The starting design is a nanobody of 118 residues, directed at a nucleoside 2-deoxyribosyltransferase from Candidatus Dojkabacteria, possibly a single domain of that enzyme.

Target sequence: MKIYFAHSTAFDYQEEYYNPIHSASWSKDFELVFPHEHNAGLYDSQGEMRSFDLVVAEVSYPSTGLGIELGWANSIGIPILCIYKKRH

Starting nanobody sequence: EVQLVESGGGLVQPGGSLRLSCTASGMIPRIAFMGWYRQAPGNQRELAATIFINGSTKYADSVKGRFTISRDKNTVYLQMNSLKPEDTAVYYCHLLLTDEDGLLGLYWGQGTQVTVSS

Folding the sequences together gives this model.
């Protein structure tokens, strides 16, 4: 099972999104795809979208790019889970 | 806490049928997928069937056409038809969800034994 982690760049996604997932005990049970972990360039999520079984989207900080990615996933039938953080 | 209650396992003859069920209870936020892994003696766990939040399904090739996964709210069902001795395993209900704070969690049932033998 291959899971793509979609998000905007408008927050510290390494600390707030990637790191907690990597620390979870279940992170080794699936193939996890983090678009900005390997390099400084853009990940080609449009070209790879059909390969994902699930998109998990952090939607607390919306962006046009995130919206387009979710539109692609939805149009080809990839399931999407939206998550967000509560604020005090 | 999320709790998973499994039922429907047992002993059945080859060619027989069983229906597994699993209900998620407790605080139940948003479920990304529910499904079944199985583990035969001496083997690693393998995915048998998954149903996703959008209703799409995924099956292992070894069960395709014989097993049917379905969901009713927080309950997932696995209808197992034309059972073979190779289907003998412990079947684990599992789900991925986000909690109230937006954290992802994977949960496992205790497992239910399915034995296909003459």
């Amino acid at each position: 099972m291959k899971i793509y982690f979609a998000h905007s760049t408008a927050f510290d996604y390494q600390e707030e999104y990637y790191n907690p997932i990597h620390s979870a005990s279940w992170s080794k049970d699936f193939e996890l795809v983090f678009p900005h972990e390997h390099n400084a360039g853009l990940y080609d999520s449009q070209g790879e979208m059909r390969s994902f079984d699930l998109v998990v989207a952090e939607v607390s900080y919306p962006s046009t790019g995130l919206g387009i990615e979710l539109g692609w996933a939805n149009s080809i039938g990839i399931p999407i889970l939206c998550i967000y953080k509560k604020r005090h | 806490e999320v709790q998973l209650v499994e039922s429907g396992g047992g002993l059945v003859q080859p060619g027989g049928s069983l229906r597994l069920s699993c209900t998620a209870s407790g605080m139940i936020p948003r479920i990304a997928f529910m499904g079944w892994y199985r583990q035969a003696p001496g083997n690693q766990r393998e995915l048998a069937a998954t149903i996703f939040i959008n209703g799409s399904t995924k099956y292992a090739d070894s069960v395709k056409g014989r097993f049917t996964i379905s969901r009713d709210k927080n309950t997932v069902y696995l209808q197992m038809n034309s059972l073979k001795p190779e289907d003998t395993a412990v079947y684990y209900c599992h789900l991925l969800l986000t909690d109230e704070d937006g954290l992802l969690g994977l949960y496992w049932g205790q497992g239910t034994q399915v034995t296909v033998s003459s």

All structures and binding effects described here come from computation, not experiment. Residues are numbered sequentially along each chain, without an antibody numbering scheme.

The nanobody meets a largely hydrophobic surface with all three loops. CDR1 lies against the target's M1, F30, L54 and L81, and CDR2 against M1, D53 and P79, with a salt bridge from the binder's K58 to D53. CDR3 reaches the target's W26, F30, L81 and I83.

The first mutant changes D to S at position 101, where the CDR3 aspartate grazes the target's Y84, K85 and K86. Its predicted binding resembles that of the starting design, which is retained. Serine only brushes Y84, suggesting that the negative charge contributed little despite the nearby lysines.

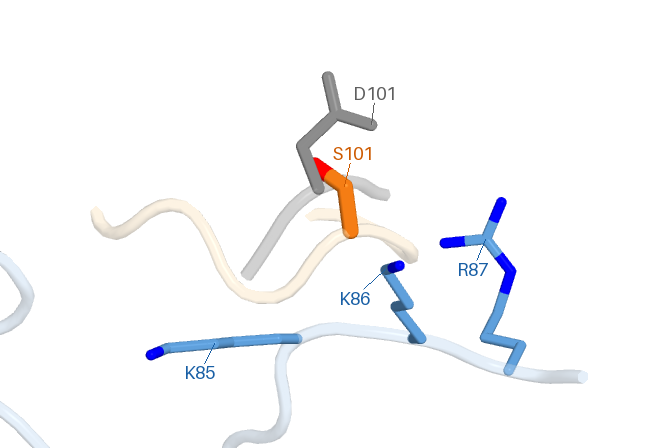
D to S at position 101 near the target's K85, K86 and R87, with the old side chain gray, the new one orange and target residues blue. Each close-up shows one of several predicted models, with close polar atoms joined by dashes; the discussion ignores those that don't recur across predictions.

R to G at position 30 replaces a CDR1 arginine that rests on the target's L81 and hydrogen-bonds to the C82 backbone. This mutant is predicted to be a weaker binder than the starting design. Glycine makes no lasting contact, and the binder's A32, N54 and T98 also lose interactions, while CDR3 picks up others. The arginine probably helps hold the loops in place along the target's strand.

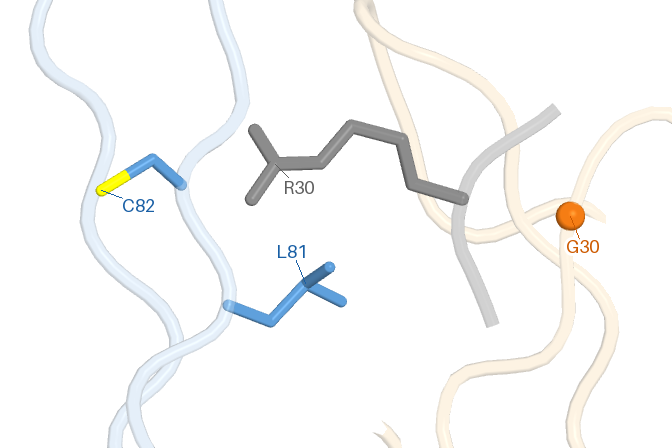
R to G at position 30, with the target's L81 and C82.

S to F at position 56 alters a CDR2 serine that skims the target's P79. The result is weaker predicted binding. Phenylalanine only brushes G77, so the large ring apparently finds no surface to cover.

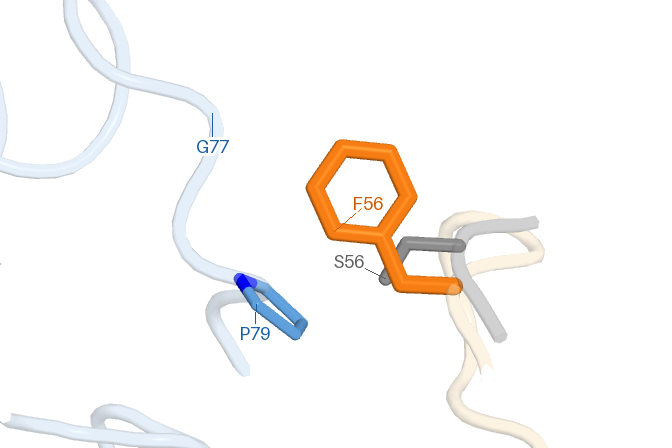
S to F at position 56, with the target's G77 and P79.

F to Y at position 52 adds a hydroxyl to a CDR2 ring lying against the target's M1, D53 and P79. The change is predicted to be neutral and is not kept. Tyrosine holds the same partners, although the binder's T50 loses M1. The shared aromatic ring seems to be what matters.

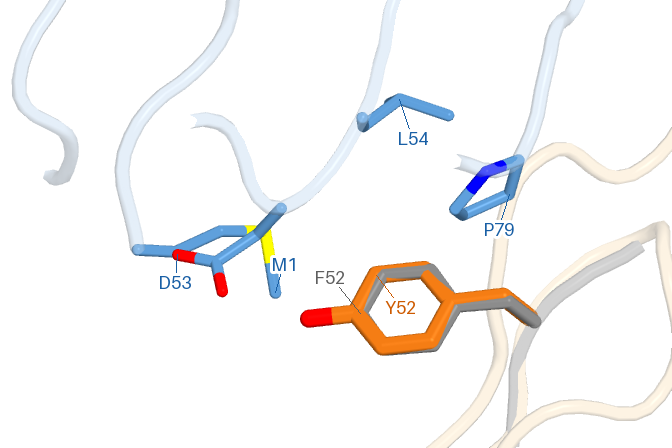
F to Y at position 52, with the target's M1, D53, L54 and P79.

A to P at position 32 affects a CDR1 alanine in contact with the target's L81. Predicted affinity falls sharply. The mutant cannot be placed reliably on the target, so contacts offer no explanation. Proline restricts the backbone and removes its amide hydrogen, which may distort the loop.

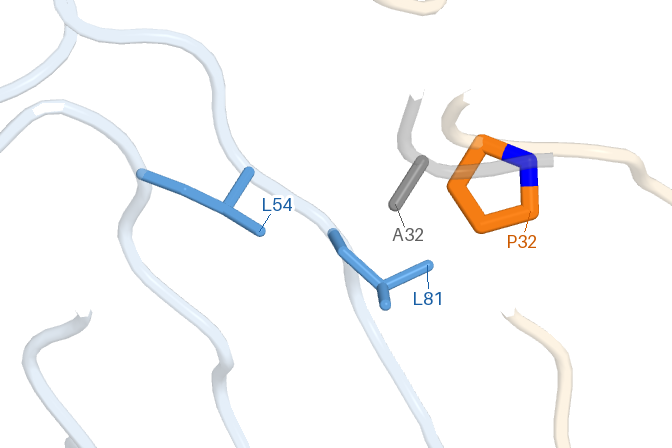
A to P at position 32, with the target's L54 and L81.

E to V at position 100 replaces a CDR3 glutamate in marginal contact with the target's K86. Computed binding matches that of the starting design, which remains the best design so far. Valine is just as marginal, so the opposite charges evidently formed no important pair.

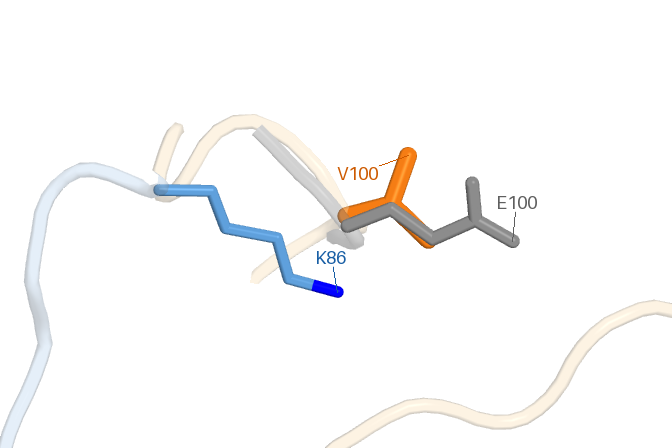
E to V at position 100, with the target's K86.

The next mutant combines F to Y at position 33, F to W at 52, S to T at 56 and L to F at 106. Of the original residues, F33 contacts the target's M1, F30 and L54; F52 contacts M1, D53 and P79; S56 skims P79; and L106 meets W26 and F30. The mutant is predicted to be a far weaker binder, and no dependable arrangement of the complex emerges. Enlarging four side chains at once may crowd the interface, but no single change can be blamed.

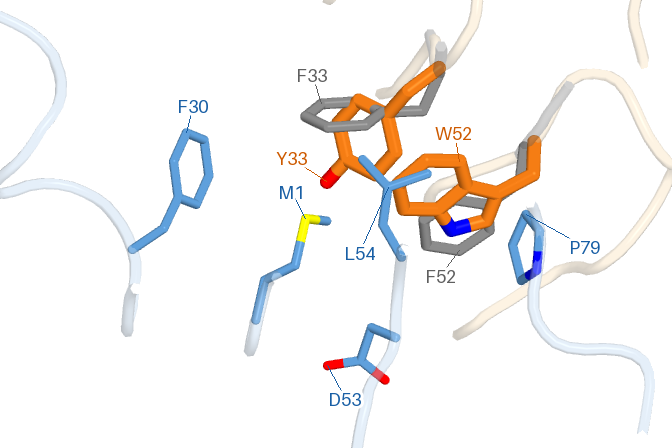
F to W at position 52 and F to Y at 33, laid onto the earlier design's pose, with the target's M1, F30, D53, L54 and P79.

I to N at position 53 exchanges a CDR2 isoleucine that lightly touches the target's P79, I80 and L81. This produces tighter predicted binding, and the mutant becomes the best design so far. Asparagine hydrogen-bonds to the I80 backbone, and the binder's framework R45 gains a salt bridge to the target's D29. The likely lesson is that a hydrophobic residue can offer an accessible backbone group, which a short amide satisfies and isoleucine cannot.

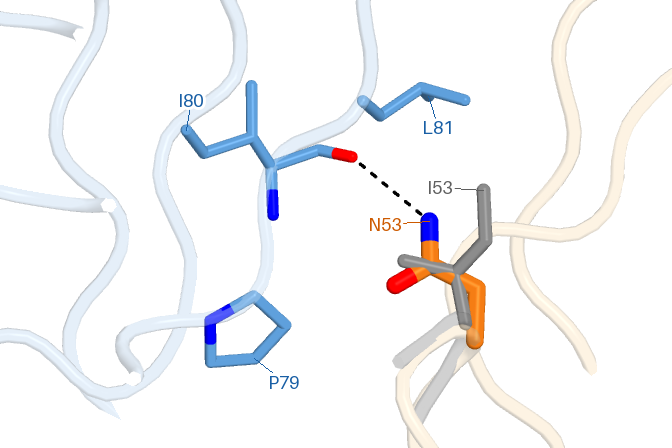
I to N at position 53, with the target's P79, I80 and L81.

L to Y at position 106 replaces the CDR3 leucine lying against the target's W26 and F30. The change is predicted to help binding and is carried forward. Tyrosine keeps both partners, while the binder's R45 settles against the target's D29. A broad ring plausibly fits these two aromatics better than leucine does.

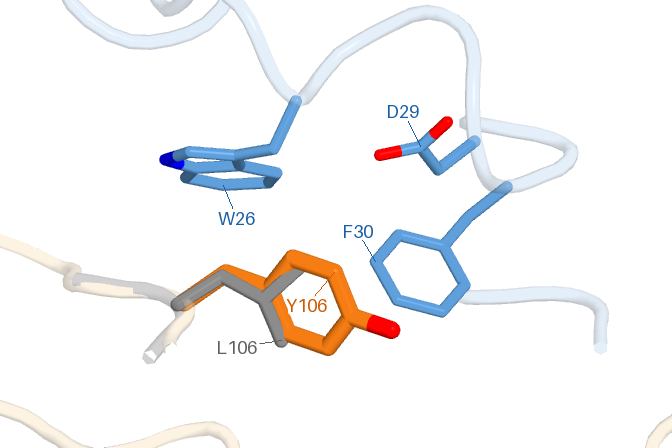
L to Y at position 106, with the target's W26, D29 and F30.

Another mutant combines P to S at position 29, S to R at 56, L to F at 96 and G to S at 102. Beforehand, the binder's P29 has no persistent partner, S56 skims the target's P79, L96 contacts W26, and G102 grazes I83 and Y84. Predicted affinity rises, and all four changes are kept.

The binder's S29 still has no partner, but R56 rests on P79, F96 spans W26, F30 and L54, and S102 meets I83 and hydrogen-bonds to the Y84 backbone. The binder's Y106 gains contact with D29, while R45 and K58 pack less closely against their aspartates. Fuller coverage of the hydrophobic surface is a plausible cause, though this mutant cannot apportion the credit.

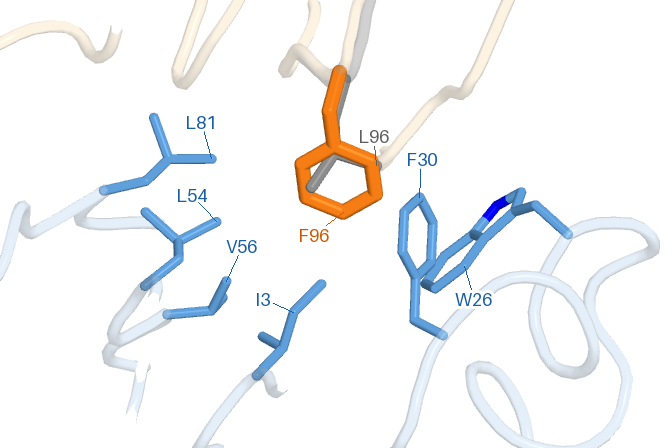
L to F at position 96, with the target's W26, F30, L54 and neighbors.

L to R at position 104 puts a charge in place of a leucine now nestled among the target's I21, W26 and V56. Predicted binding trails far behind that of the best design so far. Arginine only grazes W26, the binder's A32 and F96 lose L54, and the R45 salt bridge disappears. New hydrogen bonds from the binder's E100 to Y84 do not compensate. This nonpolar hollow probably cannot accommodate a charged group.

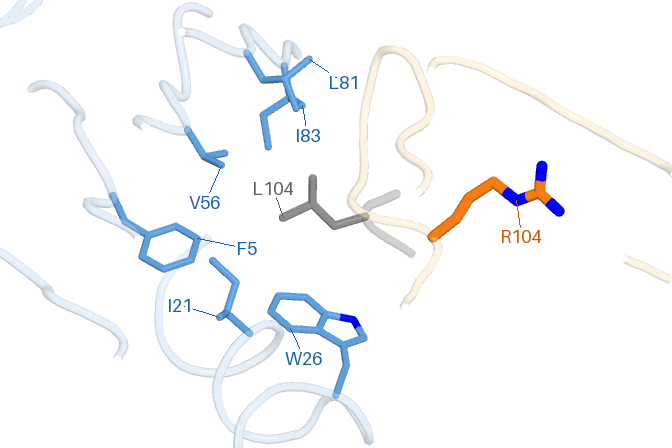
L to R at position 104, with the target's I21, W26, V56 and neighbors.

N to Y at position 54 replaces a CDR2 asparagine that hydrogen-bonds to the target's G77 backbone and rests on P79. Set against the best design so far, the mutant is a weaker predicted binder. Tyrosine loses both interactions and only skims I80, and the binder's R45 salt bridge is lost too. A compact amide seems better able to reach this loop's backbone.

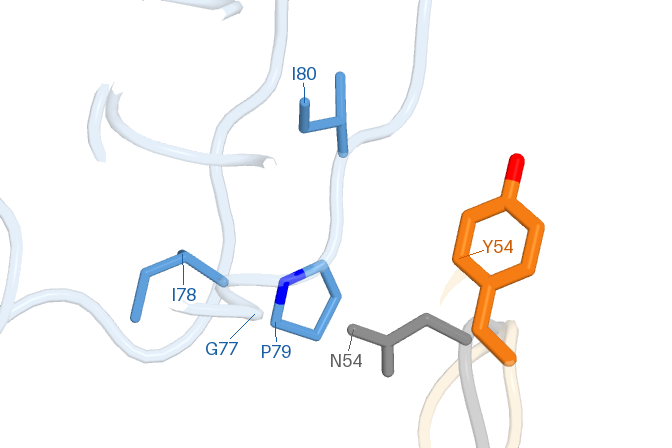
N to Y at position 54, with the target's G77, I78, P79 and I80.

The next mutant changes T to M at position 98, S to V at 102, L to V at 104 and Y to M at 106. Here the binder's T98 contacts the target's L81 and I83; S102 engages I83 and Y84; L104 meets I21, W26 and V56; and Y106 meets W26, D29 and F30. Together the changes weaken predicted binding.

The binder's M98 trades L81 for Y84, V102 disengages, V104 retains only W26, adding a backbone hydrogen bond to it, and M106 loses D29. Thinner CDR3 packing may outweigh small gains in CDR2, but the individual effects are unresolved.

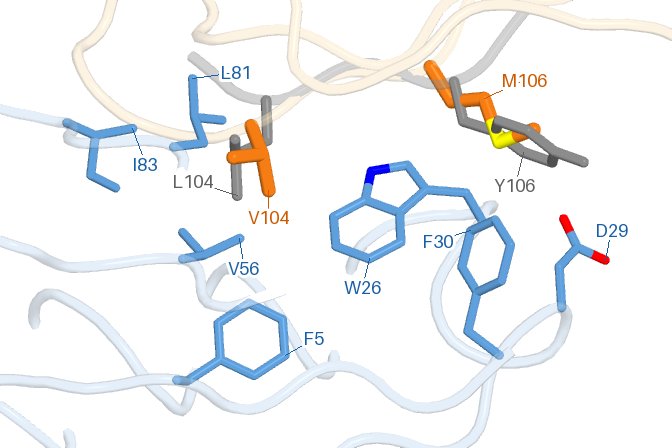
L to V at position 104 and Y to M at 106, with the target's W26, D29, F30, V56 and neighbors.

R to K at position 56 swaps the arginine resting on the target's P79 for another basic residue. The change is neutral for predicted binding, and arginine stays. Lysine only brushes G77, I78 and P79, which suggests that close contact with the proline is dispensable.

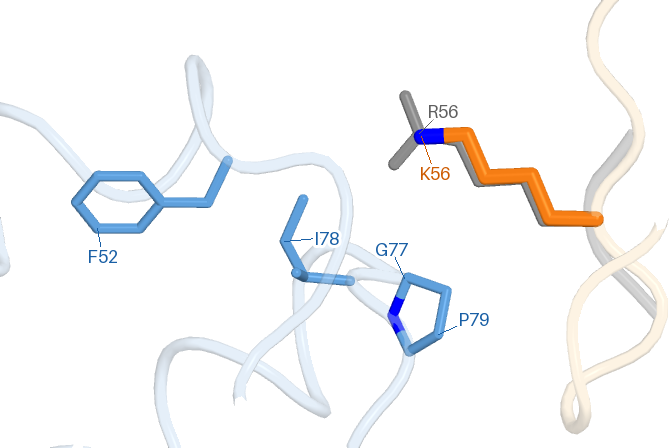
R to K at position 56, with the target's G77, I78 and P79.

F to V at position 96 shrinks the side chain that spans the target's W26, F30 and L54. Predicted affinity falls steeply relative to the best design so far. Valine scarcely reaches F30, and the binder's A32, R45 and S102 lose contacts, although E100 and L103 find new ones. Valine is probably too short to fill this central space, leaving the surrounding loops to shift.

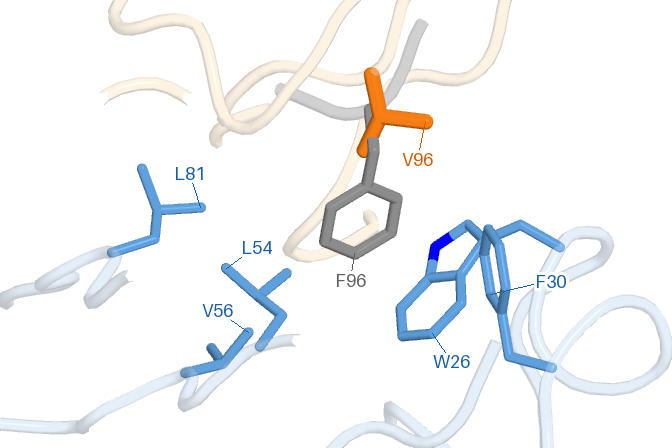
F to V at position 96, with the target's W26, F30, L54 and neighbors.

S to W at position 102 replaces the serine that contacts the target's I83 and hydrogen-bonds to the Y84 backbone. Modelled binding resembles that of the best design so far, so serine stays. Tryptophan spreads over E58, I83, Y84 and K85, but the hydrogen bond and the binder's R45 salt bridge are lost. The gains and losses may simply cancel.

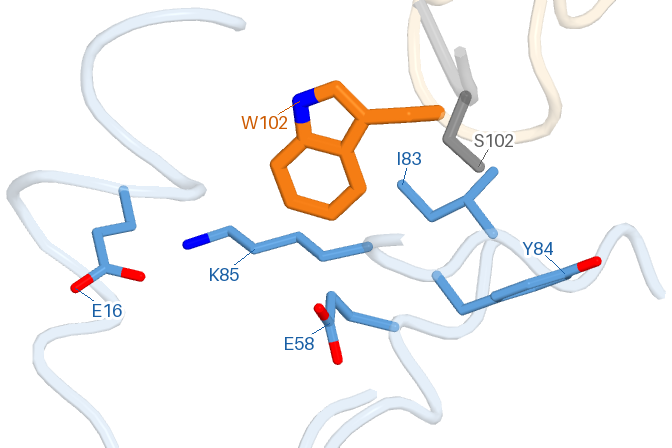
S to W at position 102, with the target's E58, I83, Y84 and K85.

T to V at position 50 replaces the hydroxyl of a CDR2 threonine, which lies against the target's M1, with a methyl group. The mutant is predicted to be an equivalent binder and is not kept. Valine touches M1 more lightly, so this contact appears to be minor.

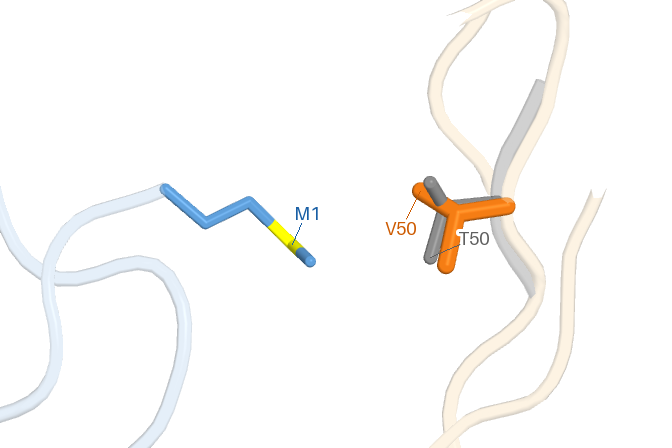
T to V at position 50, with the target's M1.

L to I at position 104 rebranches the side chain sitting among the target's I21, W26 and V56. Predicted binding is essentially unaltered, and leucine is retained. Isoleucine contacts W26 and I83, while the binder's F96 gains the target's I3. The site seems to accept either shape in a hydrophobic residue of this size.

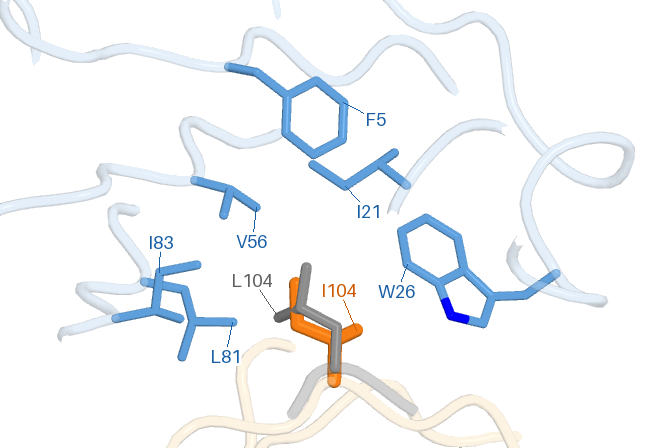
L to I at position 104, with the target's I21, W26, V56, I83 and neighbors.

The best design overall carries P to S at position 29, I to N at 53, S to R at 56, L to F at 96, G to S at 102 and L to Y at 106. It is predicted to bind far better than the starting design, with a confidently modelled interface.

Final nanobody sequence: EVQLVESGGGLVQPGGSLRLSCTASGMISRIAFMGWYRQAPGNQRELAATIFNNGRTKYADSVKGRFTISRDKNTVYLQMNSLKPEDTAVYYCHLFLTDEDSLLGYYWGQGTQVTVSS

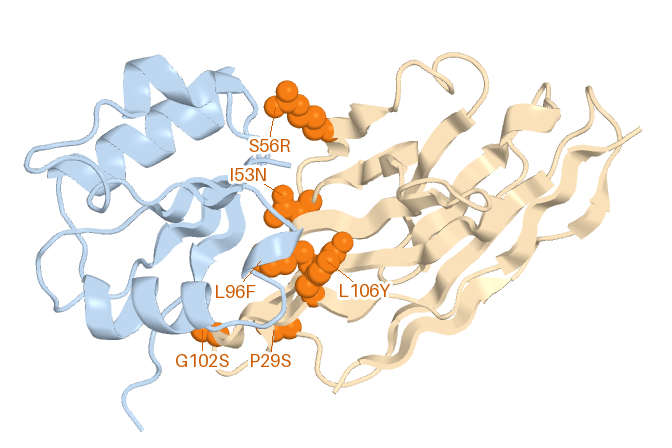
The final complex, with the target pale blue, the binder pale orange and the side chains that differ from the start as orange spheres.

Against this target, the predictions favor full hydrophobic coverage of the surface around W26, F30 and L54. The binder supplies it with phenylalanine at 96, leucine or isoleucine at 104 and tyrosine at 106, alongside F33 and an aromatic ring at 52. They also favor polar side chains that reach the target's backbone: arginine at 30 for C82, asparagine at 53 for I80 and asparagine at 54 for G77. Binder positions 50, 100, 101 and 102 tolerate the single changes tried, and 56 accepts lysine in place of arginine. The changes predicted to be best avoided are glycine at 30, proline at 32, tyrosine at 54, phenylalanine at 56, a small residue such as valine at 96 and a charged one such as arginine at 104.